# Designing a minibinder for a Lokiarchaeota cold-shock protein

The target was a cold-shock protein from Candidatus Lokiarchaeota.

Target sequence: MATGTVKWFNSRKGFGFITPSEGDKDVFVHYSAILTDGNEFATLYEGDEVTFESVQGEKGMEAHDVKVTKKAPRQERRGRNYNNNYY

Starting binder sequence: SKKEKKEFLKAFKKFEKLFNKYEKKNNGDFSEKDFDELSDLFIDMFWRFQDYFEEFQDELGKKLDNADDDTKMLRVMRKILKKAIKKALAQ

All structures and binding effects described here were predicted by computation, and none was measured.

## Helix 2 against the target's strands and neighboring loop

The first design carried D58S, a swap within the binding region that had a neutral predicted influence on binding. D58, in the binder's helix 2, had formed a salt bridge with K7 on a strand of the target. Serine reached the same lysine through a hydrogen bond, and binder Q50 gained a hydrogen bond to the backbone of target M61. A neutral polar partner therefore seemed sufficient for K7, although the new bond elsewhere may have offset a small loss. The starting binder remained the template, the best design so far and the basis for the next swap.

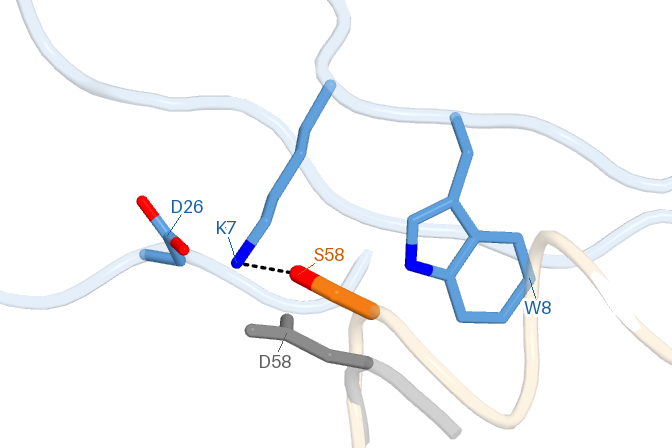
D58S is shown beside target K7, W8 and D26, with the old side chain in gray, the new one in orange and the target's residues in blue. Each close-up shows one of several predicted models, with close polar atoms joined by dashes; only those that persist from model to model count as bonds in the text.

With F46A, the binder likely ranked above the template. F46, in helix 2, had rested against target F15 and F17, whereas alanine only grazed F17. As that aromatic contact fell away, binder W47 gained contact with target G60, and binder Q57 formed a hydrogen bond to target W8. A phenylalanine facing other aromatic rings usually looks favorable, but this one may have propped the helix away from better contacts on either side. The design with F46A became the template.

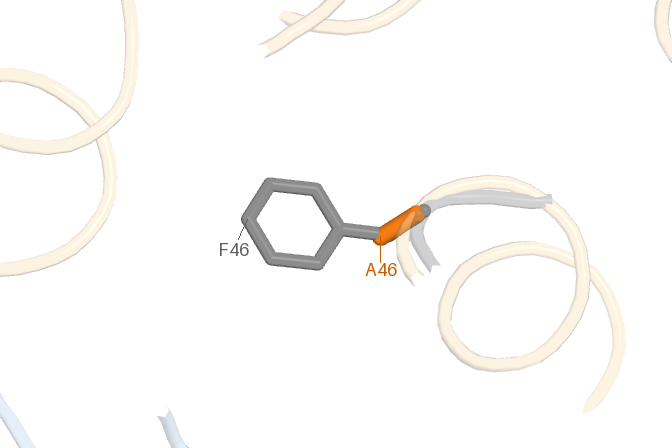
F46A is shown with the old binder laid onto the new pose, where no target residue is close enough to be drawn.

A46H was expected to weaken binding severely. Alanine had made only a glancing contact with target F17, and with histidine in its place no reliable bound arrangement emerged, so there were no new contacts to interpret. Plausibly, histidine restored much of the bulk of phenylalanine while also pressing polar nitrogens against a nonpolar surface. Of the residues tried here, the small, nonpolar one fared best, and the template kept A46.

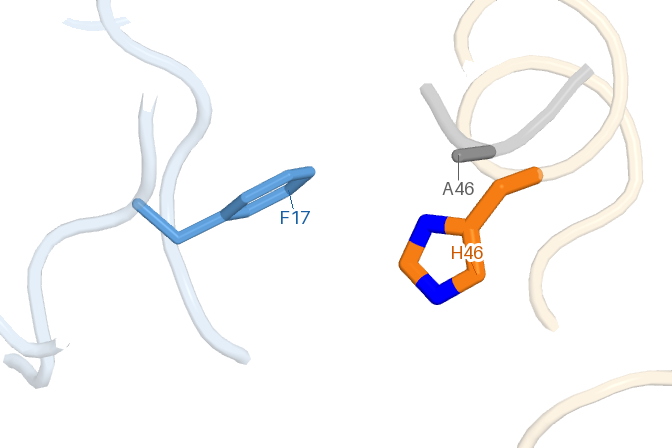
A46H is shown beside target F17.

E54Q, farther along helix 2, favored binding to the target in the prediction. Glutamate had only brushed D24 in a target loop. Glutamine settled against K25 and D26 of that loop and formed a hydrogen bond to the D26 backbone. Elsewhere, binder F42 came into contact with target F15, and binder Q50 gained a hydrogen bond to the backbone of target M61. The two side chains are almost the same size, but the amide is uncharged and can donate hydrogen bonds, which probably let it approach a loop bearing two aspartates. E54Q joined F46A in the template.

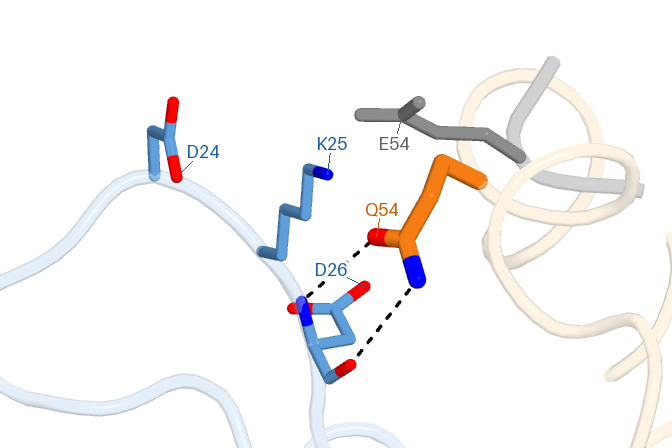
E54Q is shown beside target D24, K25 and D26.

With Q57E, the binder likely ranked far below the template. Q57, in helix 2, had lain against target K7, F17 and D26, with both a backbone hydrogen bond and a further hydrogen bond to target W8. Glutamate kept the backbone bond and made a salt bridge with K7, but it lost the other bond to W8 and brought a negative charge close to D26. Binder Q54 also lost its close fit against target K25 and D26, and binder Q50 left target F17, although binder L64 gained contact with target F15.

The new salt bridge apparently could not pay for the repulsion and the disturbed neighbors. As at position 54, an amide seemed to suit the surroundings of target D26 better than an acid. Q57 stayed in the template.

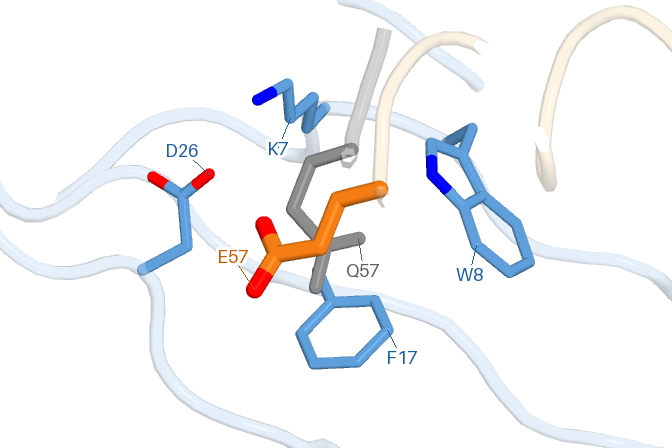
Q57E is shown beside target K7, W8, F17 and D26.

## A binder loop and helix 3

S31T was expected to leave binding about as it was. Position 31 lay in a binder loop, and neither serine nor threonine made a lasting contact with the target. The swap kept a hydroxyl and added a methyl group, a modest change in a place where it had no partner across the interface. The template retained S31.

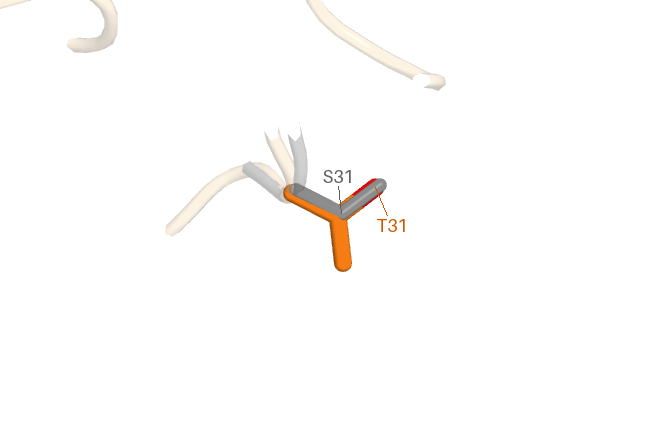
S31T is shown with no target residue close enough to be drawn.

M73S, in the binder's helix 3, strongly disfavored predicted binding. Methionine had leaned on R12 in a target loop, whereas serine made no persistent contact with the target. Binder Q54, over in helix 2, also stopped nestling against target D26. Arginine offers a stretch of hydrocarbon beneath its charged tip, and a long, flexible, nonpolar side chain can cover it as serine cannot. The loss at Q54 hinted that methionine also helped to position the binder as a whole. The template kept M73.

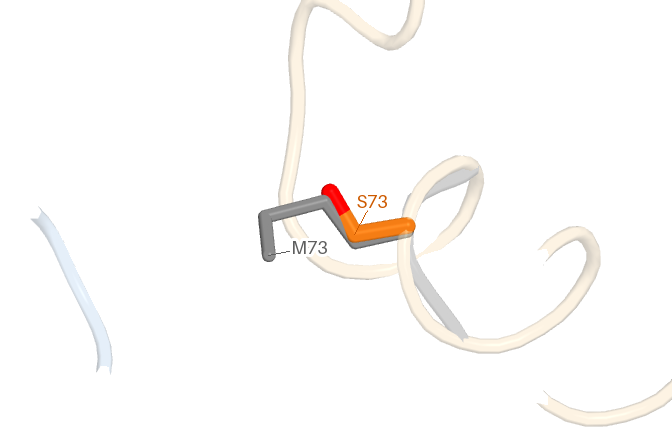
M73S is shown with the old binder laid onto the new pose, where no target residue is close enough to be drawn.

## Around the target's aromatic residues and R12

With W47H, the binder likely ranked above the template. W47, in helix 2, had fitted against target F28, K59, G60 and E62 and formed hydrogen bonds to the backbones of G60 and M61. Histidine touched the same residues and kept the bond to M61, while exchanging the bond to G60 for one to E62. This site combined an aromatic ring with exposed backbone and charged side chains. A compact ring with two nitrogens probably matched that mixture better than the larger, mostly nonpolar tryptophan. W47H was carried forward with F46A and E54Q.

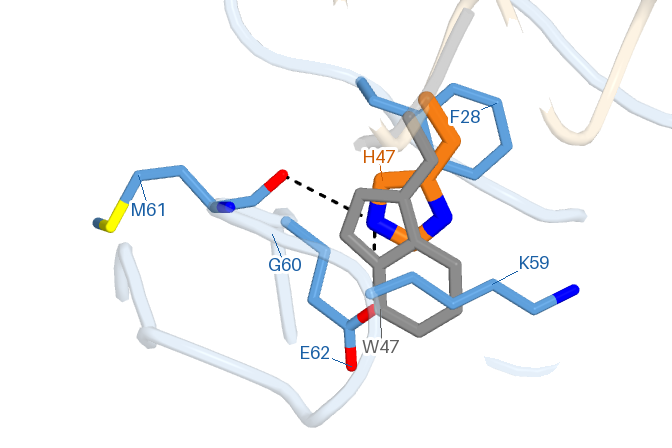
W47H is shown beside target F28, K59, G60, M61 and E62.

D70N was expected to make little difference to binding. D70, in helix 3, had formed a salt bridge with target R12, and asparagine replaced it with a hydrogen bond. Binder F35 also lost its contact with R12. The amide oxygen can accept a hydrogen bond from arginine, which may explain why the negative charge proved dispensable. With no gain predicted, the template retained D70.

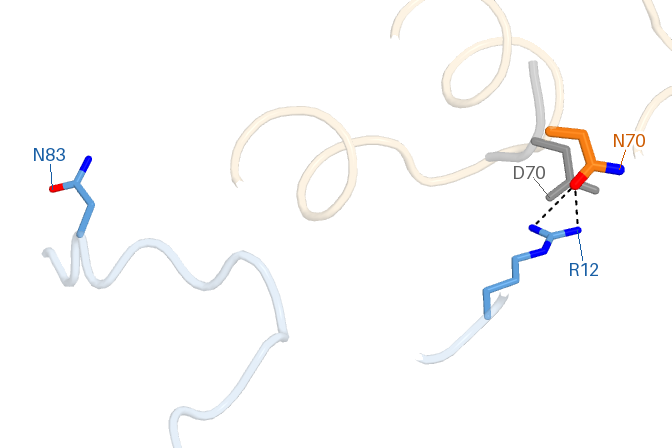
D70N is shown beside target R12 and N83.

K63G had a neutral predicted influence on binding to the target. Position 63 lay in helix 2, but neither lysine nor glycine engaged the target consistently, so removing the side chain cost no contact. Glycine generally destabilizes helices, though no such penalty was evident in this comparison. K63 remained in the template.

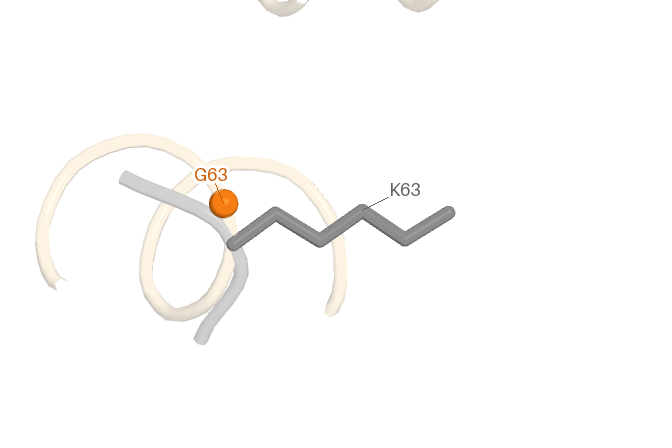
K63G is shown with no target residue close enough to be drawn.

With L60R, the binder likely ranked far below the template. L60, in helix 2, had made a nonpolar contact with the ring of target W8, and the arginine design yielded no dependable model of the complex. Arginine can interact favorably with tryptophan when the geometry permits. Here its length and charge may have been hard to accommodate in a space that suited leucine, although no contacts were available to confirm this. The template kept L60.

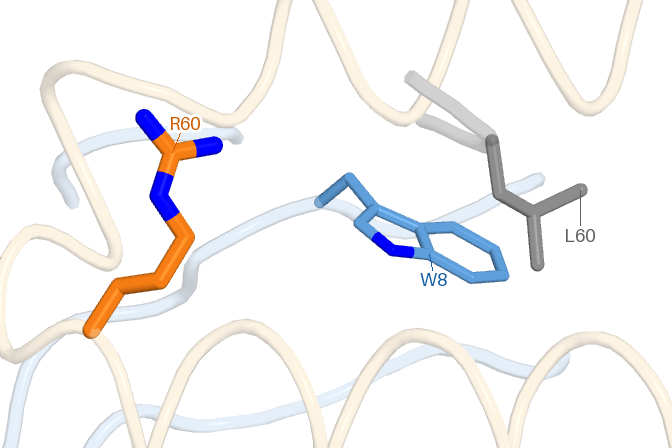
L60R is shown beside target W8, with the variant laid onto the earlier design's pose.

H47M was expected to weaken binding greatly. Methionine still touched target F28, K59 and E62, but it lost histidine's contact with G60 and the hydrogen bonds to E62 and the M61 backbone. Both tryptophan and histidine had offered a ring with a hydrogen-bond donor at this position, and methionine offered neither. Together, the three residues suggested that nonpolar contact alone was insufficient and that the site favored a compact ring able to make polar bonds. H47 stayed in the template.

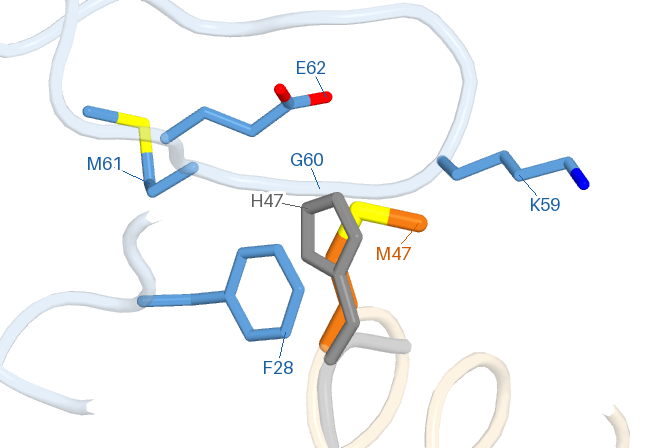
H47M is shown beside target F28, K59, G60, M61 and E62.

## The target's loop lysines and arginine

R48M, within the binding region of helix 2, had a neutral predicted influence on binding. Arginine had lain alongside K59 in a target loop, and methionine did the same. The contact probably depended on the long nonpolar stretch common to both side chains, with the positive charge mattering little. The template retained R48.

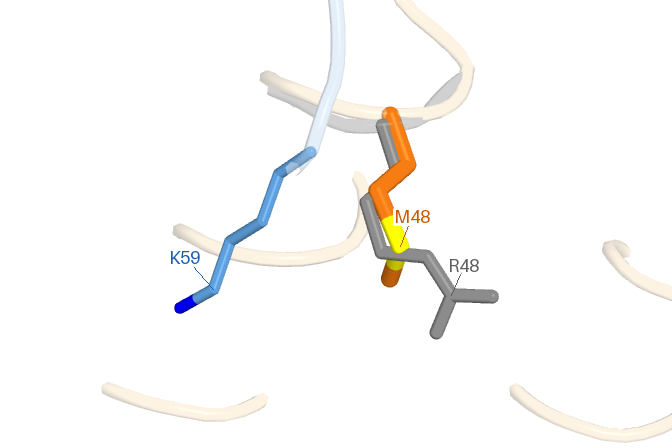
R48M is shown beside target K59.

With D36E, the binder likely ranked alongside the template. Aspartate and glutamate at this helix 2 position each formed a salt bridge with K13 in a target loop. Lysine is long and flexible, and it could presumably adjust to a carboxylate set one carbon farther out. Because both residues were acidic, this design tested reach and left the need for the charge open. D36 remained in place.

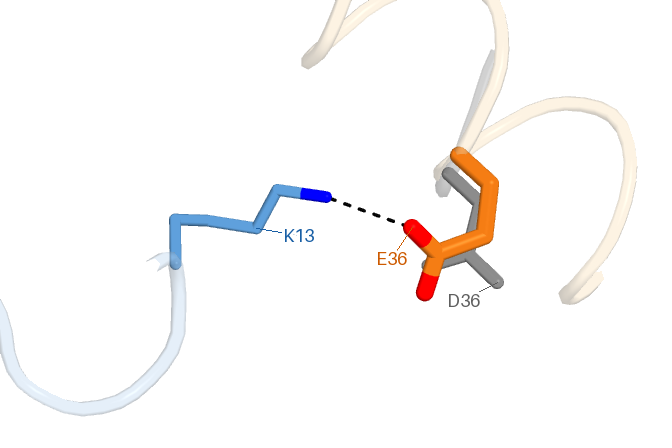
D36E is shown beside target K13.

S39W was expected to weaken binding sharply. S39, in helix 2, had sat against target K13 and formed a hydrogen bond with it. Tryptophan touched both K13 and target F15 but gave up that bond, and binder D44 lost its close contact with target K59. The large ring may have wedged the helix out of position, so that a new aromatic contact came at the expense of the overall fit. The template kept S39.

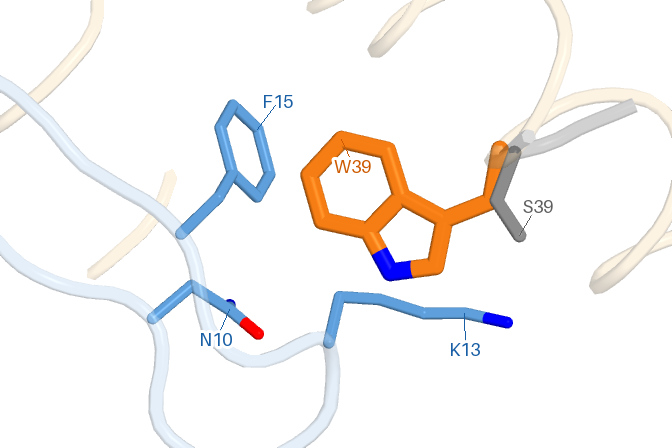
S39W is shown beside target N10, K13 and F15.

D70S, in helix 3, had a neutral predicted influence on binding to the target. The salt bridge from aspartate to target R12 gave way to a hydrogen bond from serine, much as it had with asparagine. Since all three residues fared similarly, a polar partner for the arginine appeared to be enough, with or without a charge. The template retained D70.

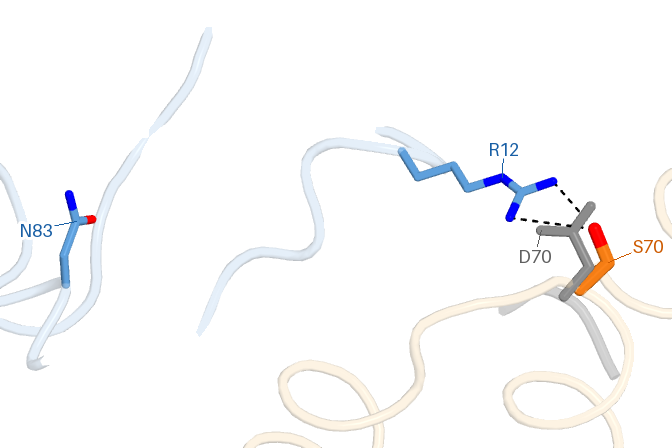
D70S is shown beside target R12 and N83.

## The interface as a whole

The best design combined F46A, W47H and E54Q. It ranked far above the starting binder in predicted binding, and its interface was modelled with confidence.

Final binder sequence: SKKEKKEFLKAFKKFEKLFNKYEKKNNGDFSEKDFDELSDLFIDMAHRFQDYFQEFQDELGKKLDNADDDTKMLRVMRKILKKAIKKALAQ

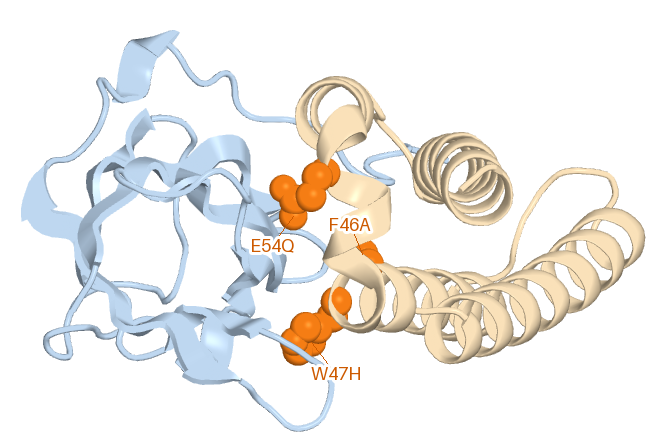
The whole final complex is shown with the target in pale blue, the binder in pale orange and the side chains that differ from the start as orange spheres.

The predictions favored a helix that lay closely across the target's aromatic residues W8, F15, F17 and F28. On the binder, this called for a small residue at 46, leucine at 60 against target W8, and histidine at 47, bonded to target E62 and the M61 backbone. Near the target's acidic D26, neutral glutamines were preferred at binder positions 54 and 57. Binder F42, I43, Q50 and L64 also covered the aromatic surface, though none was varied.

At the target's basic residues, the predictions favored a small hydrogen-bonding side chain at binder position 39 for K13 and a long nonpolar one at 73 for R12. The charged positions tested there were more forgiving: binder 58 and 70 accepted neutral polar residues, 36 accepted either acid, and 48 accepted methionine. The features to avoid were bulky rings at binder 39 or 46, acids at 54 or 57, arginine at 60, a short polar residue at 73, and a side chain at 47 that could not make the hydrogen bonds.